Client: The site centres on an exposed phenylalanine in a helix of the target, a DUF5648 domain-containing protein from Sphaerobolus stellatus.

The target sequence is: MSHSKGQLLRVVKVQDHAYTASQQEFTTWTTSQGYIAERPLGYIFKDQEPGTVPLYTLFNIGAVDHYYTTSEFDRYSFAQNGYTYLGIVGYVYLHSEGIEGAIPVYTSYSPAGRDHFYTEQEEEINRSLTVFGYRDKKLAFHILSA

The starting minibinder, 71 residues long, is: QENLPMTGEERRKAEQALAEVRAKVKELRAKGMGDVLVKKVIQFFQKLMKKYGLPLEFRDQIFRRVLPLMA

Co-folded model of the target and the binder:
């Protein structure tokens, strides 16, 4: 029996934040690619559950930027603008209605760092905007708190 | 995939936009522009969303109907 839920892990290297629910990928990033572990976010599903949608990951080697989206339009649009589609990191919710434990994840973007940042902590996203020069705060998706 | 309800007017505008996308795909293929088809259609679709005043919350559900046209 597989447990579908896994913790969404965050790492950072200079000007790039990266996210995964794969322990193998997290280990590779932190031991072999110079990423530094940060605190984990909440939980996502590794296999699709009712009401969830894929969370796509894309990477721009020129910008050194990981981008995450549930939008099929954005997946295709970013892929035409220097990003390479890497696959599905996991399955998430678009909203919290009727979903116990669902919490929002916000995103912001730094033009100077060319970096997309994601967090479920409202204070952290707001600090990215006021302190670290990020802009364009958006609701990105919903994950489970536990 | 989530499909948000559209009003009758929103649905009519979405169908008009999709008809224009179908025509654009036909035009691009007739011109032998298959190698840039996806890029051109994405750009055109974005312009159509603005032209018809379609709310951003409908973009992905409408775009899912664009995907097969680009295959």

How do they meet?

Consultant: That phenylalanine, Phe73, is surrounded by Ile42, Phe45 and Gln46 from the binder's second helix and Arg59 and Phe63 from its third. Nearby, the target offers another ring, Tyr76, and the polar Ser71, Glu72 and Asp74. Every structure and outcome here is a computed prediction, untested by experiment.

Client: Take E2L with D60E. The binder's Glu2, in a loop, touches the target's Leu94. Asp60, in the third helix, hydrogen-bonds to the target's Ser71 and the backbone of Glu72 and Phe73.

Consultant: This variant is predicted to bind better and becomes the baseline. Leu2 still touches Leu94, while Glu60 keeps the hydrogen bonds and now rests against Glu72. Its extra length may ease the charge repulsion Asp60 faces there, though this pair alone cannot assign credit.

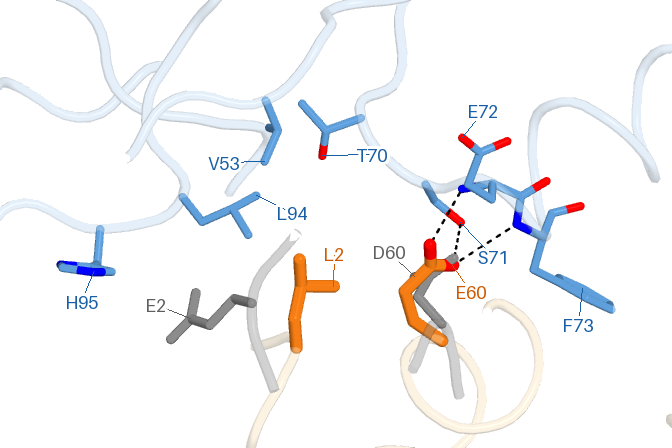
D60E and E2L near the target's Ser71, Glu72, Phe73 and Leu94, with old side chains gray, new ones orange and target residues blue. Only one of the repeated predictions is pictured each time, with dashes for its possible hydrogen bonds; the text counts only contacts that most of the models share.

Client: What about K39R with E60P? The binder's Lys39, in the second helix, grazes the target's Gln80, and Glu60 makes those hydrogen bonds.

Consultant: Predicted binding is far weaker, and no reliable binding arrangement emerges. Proline cannot make those bonds and tends to distort helices, so it is the likelier cause, but K39R may contribute.

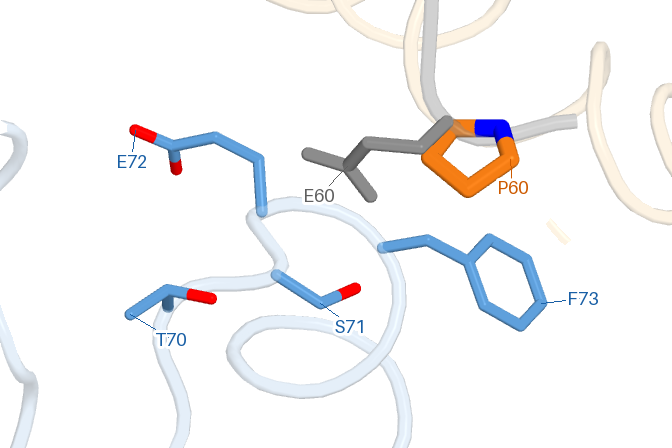
E60P, laid onto the baseline's pose, beside target residues Thr70 to Phe73.

Client: And R59I? In the baseline, the binder's Arg59 simply lies against the target's Phe73.

Consultant: The calculation strongly disfavors it. Ile59 still touches Phe73, although the binder's Gln46 loses that ring and its Met70 loses the target's Tyr76. Arginine's reach, or its positive charge near the target's Asp74, may be what is missing.

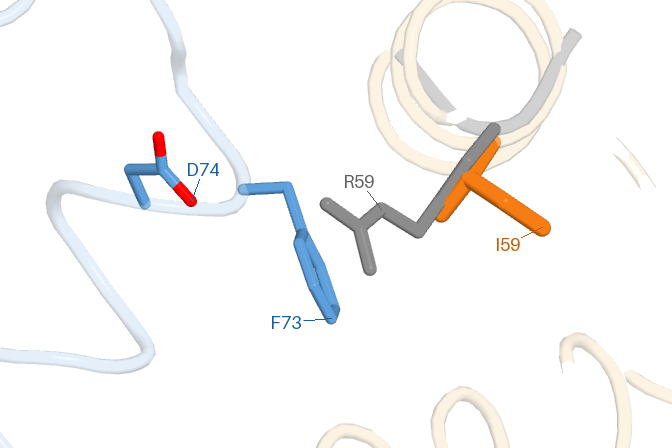
R59I beside the target's Phe73 and Asp74.

Client: E60D restores aspartate where the binder meets the target's Ser71, Glu72 and Phe73, leaving Leu2 in place. What happens?

Consultant: It is predicted to bind worse, so Glu60 stays. Asp60 makes the same hydrogen bonds but no longer packs against Glu72. This isolates position 60 and suggests that glutamate's extra methylene gives a better fit.

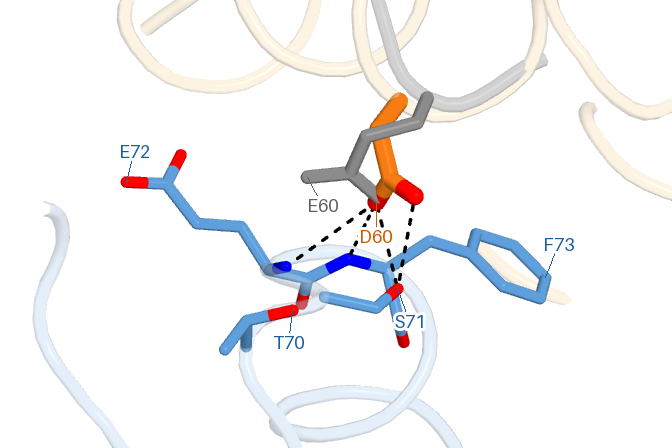
E60D with the target's Ser71, Glu72 and Phe73.

Client: How does L67I fare? Leu67, in the binder's third helix, rests on the target's Glu72 and Tyr76.

Consultant: Predicted binding is stronger, and Ile67 joins Leu2 and Glu60 in the baseline. It touches the same two residues, and some contacts elsewhere disappear, so the contacts do not explain the gain. Branching nearer the backbone may suit this surface.

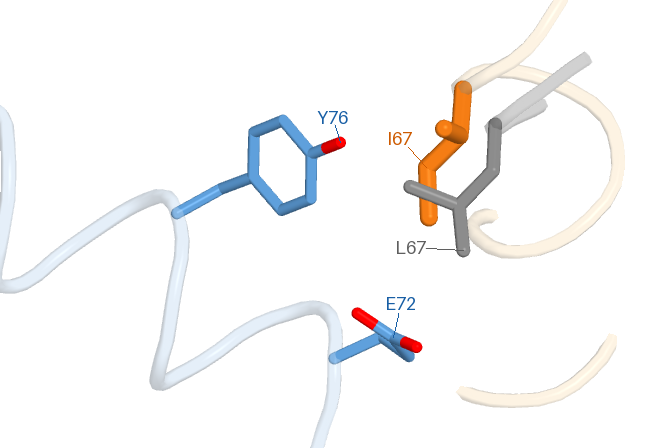
L67I against the target's Glu72 and Tyr76.

Client: F63Y adds a hydroxyl to the binder's Phe63, which contacts the target's Glu72, Phe73 and Tyr76. What follows?

Consultant: The variant is predicted to bind far worse and cannot be placed with confidence. The ring probably occupies a snug spot with no room or hydrogen-bond partner for a hydroxyl.

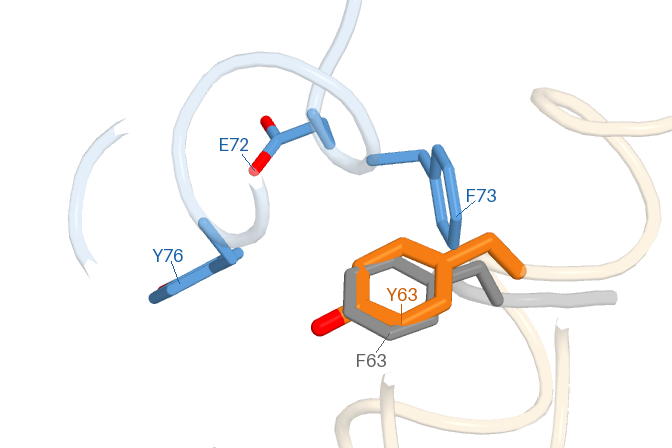
F63Y among the target's Glu72, Phe73 and Tyr76.

Client: Consider E60R with R64K. The binder's Glu60 bonds to the target's Ser71 and adjoining backbone, and Arg64 leans on the target's Glu72.

Consultant: The pair is heavily disfavored by the calculation, with no dependable structure for the complex. Backbone NH groups at the start of a helix suit an acceptor such as glutamate, so arginine, a donor, is probably mismatched. The lysine's share is unknown.

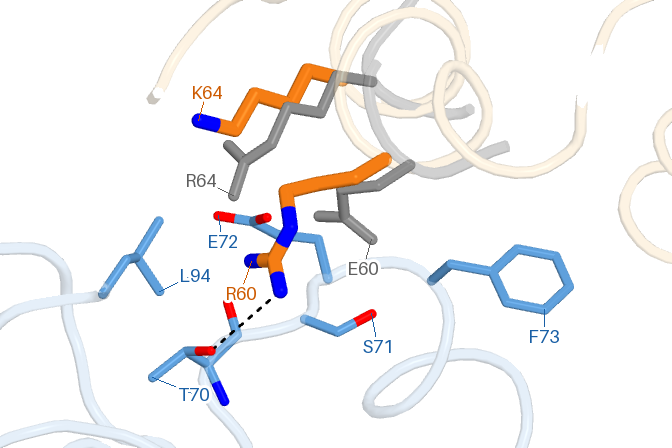
E60R and R64K near the target's Ser71, Glu72 and Phe73.

Client: Suppose E60R comes with I42K instead. Besides Glu60's bonding site, that alters the binder's Ile42, which sits on the target's Phe73 and Tyr76.

Consultant: Predicted binding is much weaker, and the placement is uncertain. Either substitution could be responsible: one puts a charge against two rings, and the other removes a hydrogen-bond acceptor.

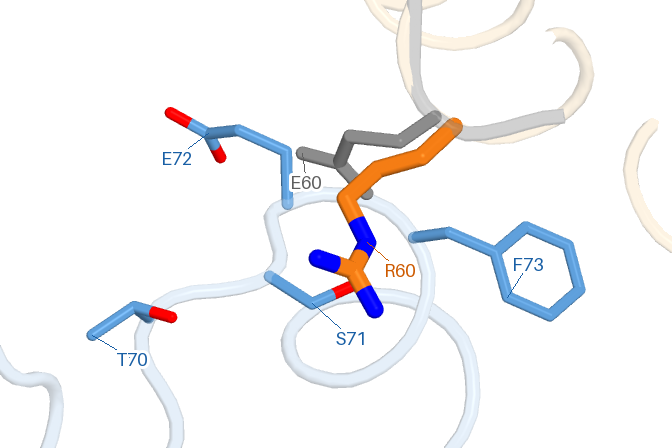
E60R, superimposed on the baseline's pose, beside target residues Thr70 to Phe73.

Client: What of L2F with M70Q? The binder's Leu2 now only brushes the target's Leu94, while Met70, in the third helix, meets the target's Tyr76.

Consultant: This variant is predicted to bind much worse, with no trustworthy contacts to inspect. Polar glutamine may cover Tyr76 less well than methionine, or the bulkier loop residue may interfere.

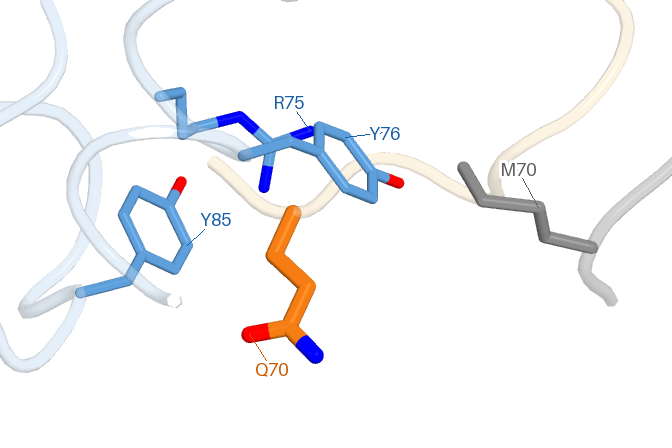
M70Q, laid onto the baseline's pose, near the target's Arg75, Tyr76 and Tyr85.

Client: And F45G with F63L? Both binder rings touch the target's Phe73, and Phe63 also reaches its Glu72 and Tyr76.

Consultant: The calculation disfavors this by a wide margin and finds no convincing placement. Removing both rings probably leaves Phe73 poorly covered, and glycine may also loosen the second helix.

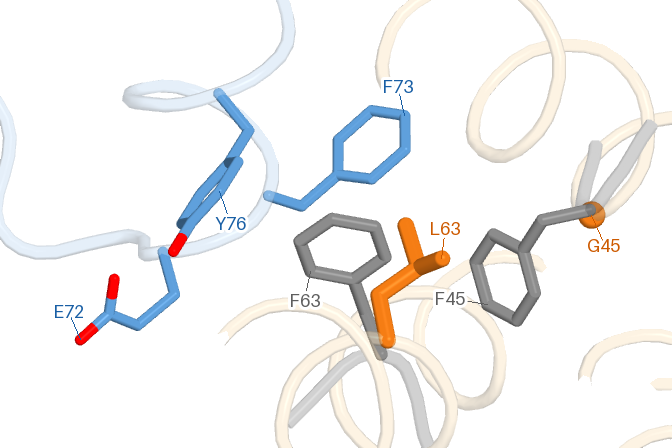
F63L and F45G, overlaid on the baseline's pose, with the target's Glu72, Phe73 and Tyr76.

Client: F63K puts lysine in place of the binder ring that meets the target's Glu72, Phe73 and Tyr76. How does that compare?

Consultant: Predicted binding is far weaker, and the geometry is unresolved. Lysine could in principle pair with Glu72, but that apparently cannot replace a flat, nonpolar face against two aromatic neighbours.

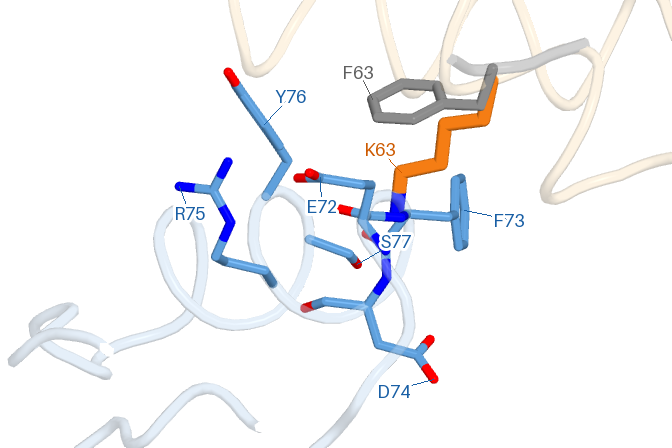
F63K, laid onto the baseline's pose, beside target residues Glu72 to Ser77.

Client: Then E60H with F63I, changing the binder's hydrogen bonding around the target's Ser71 and its ring contact with the target's Phe73 and Tyr76?

Consultant: It is predicted to bind far worse, without a credible arrangement. Histidine is probably a poor stand-in for a carboxylate, and isoleucine for a ring, but their effects cannot be separated.

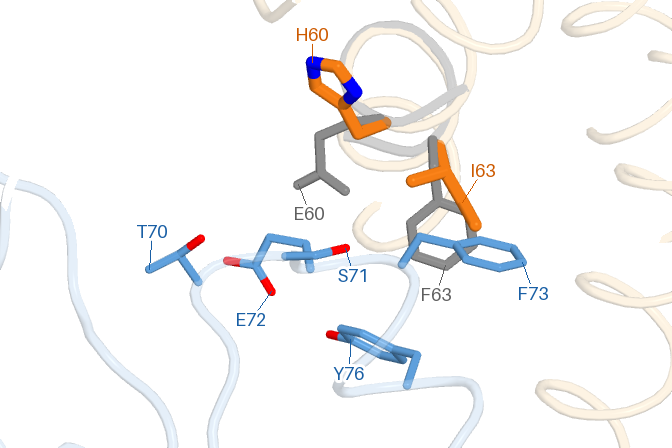
E60H and F63I, overlaid on the baseline's pose, near the target's Ser71, Glu72, Phe73 and Tyr76.

Client: How about F45N with R59M? The binder's Phe45 and Arg59 both lie against the target's Phe73.

Consultant: The pair is strongly disfavored by the calculation, and its contacts are uncertain. Asparagine offers less nonpolar surface, and methionine removes a charge near the target's Asp74. Either loss could matter.

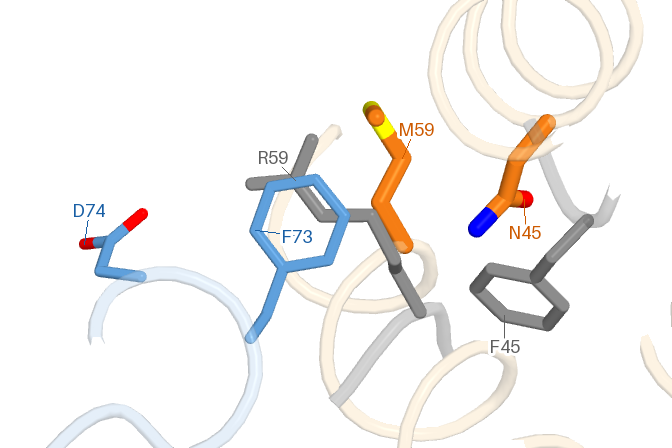
R59M and F45N beside the target's Phe73 and Asp74.

Client: What does I67T do, where the binder's Ile67 rests on the target's Glu72 and Tyr76?

Consultant: Predicted binding is weaker. Thr67 keeps both contacts and adds a hydrogen bond to Glu72, while the binder's Glu60 stops packing on that residue. A bond that competes with water may not repay the lost hydrophobic surface.

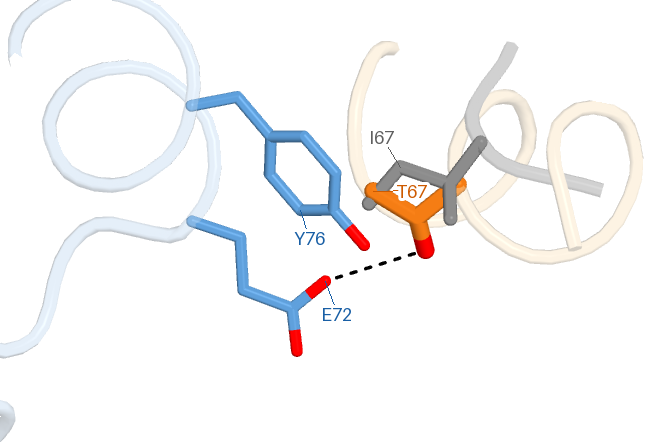
I67T with the target's Glu72 and Tyr76.

Client: And I42K alone, at the binder isoleucine that spans the target's Phe73 and Tyr76?

Consultant: It is predicted to bind much worse, with no reliable placement. This substitution is therefore damaging even without E60R, probably because it forces a charged group into a nonpolar contact.

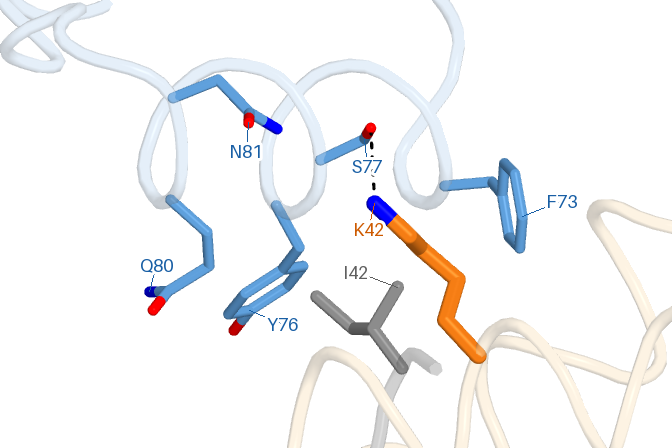
I42K near the target's Phe73, Tyr76, Ser77 and Gln80.

Client: Take Q46I with R59L. The binder's Gln46 and Arg59 both touch the target's Phe73.

Consultant: The calculation strongly disfavors the variant. Both new residues still touch Phe73, though the binder's Arg64 loses the target's Glu72. The contacts hardly explain so large a drop, but as with R59I, losing arginine may be costly.

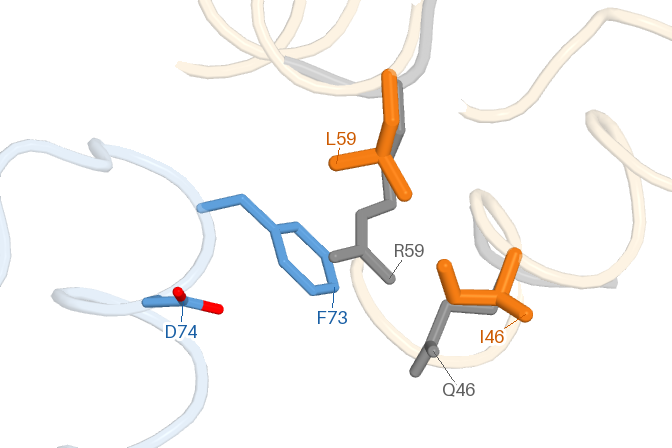
R59L and Q46I beside the target's Phe73 and Asp74.

Client: What about I42S with R64H? The binder's Ile42 covers the target's Phe73 and Tyr76, and Arg64 meets the target's Glu72.

Consultant: Predicted binding is far weaker. Ser42 scarcely reaches either ring, while His64 keeps contact with Glu72 and hydrogen-bonds to it. Lost hydrophobic packing at position 42 would agree with I42K, although histidine may share the blame.

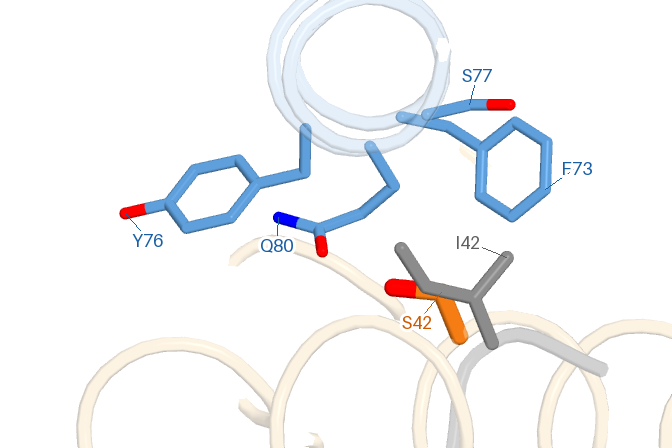
I42S with the target's Phe73, Tyr76, Ser77 and Gln80.

Client: Which design comes out best overall?

Consultant: The one carrying E2L, D60E and L67I. It is predicted to bind better than the start, with a confidently modelled interface.

Its sequence is: QLNLPMTGEERRKAEQALAEVRAKVKELRAKGMGDVLVKKVIQFFQKLMKKYGLPLEFREQIFRRVIPLMA

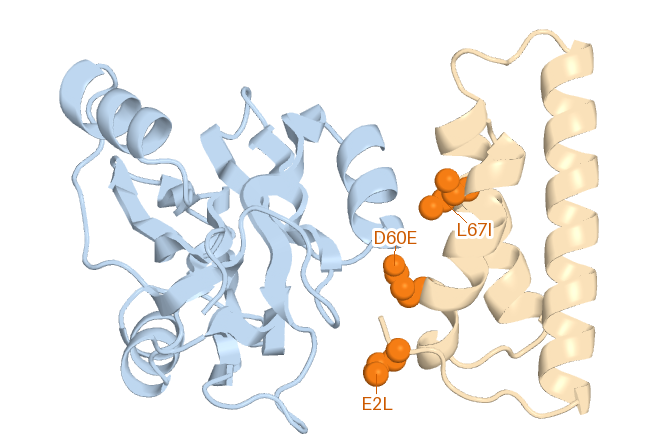
The final complex, with the target pale blue, the binder pale orange and the side chains from E2L, D60E and L67I as orange spheres.

Client: So what does this target want from a binder?

Consultant: The predictions favor closely fitting nonpolar cover for the target's Phe73 and Tyr76, with phenylalanine at binder position 63 and isoleucine at 42 and 67. They favor glutamate at 60, bonding to the target's Ser71 and adjoining backbone, and arginine at 59. The binder's Phe45, Gln46, Arg64 and Met70 complete the patch, but they change only in paired substitutions, so their individual worth is uncertain, as is that of Leu2.

The calculation disfavors lysine at 42 or 63, tyrosine at 63, threonine at 67, shortening Glu60 and trading Arg59 for a hydrophobic residue. In these predictions, an added hydrogen bond to the target's Glu72 does not make up for less hydrophobic cover on its rings.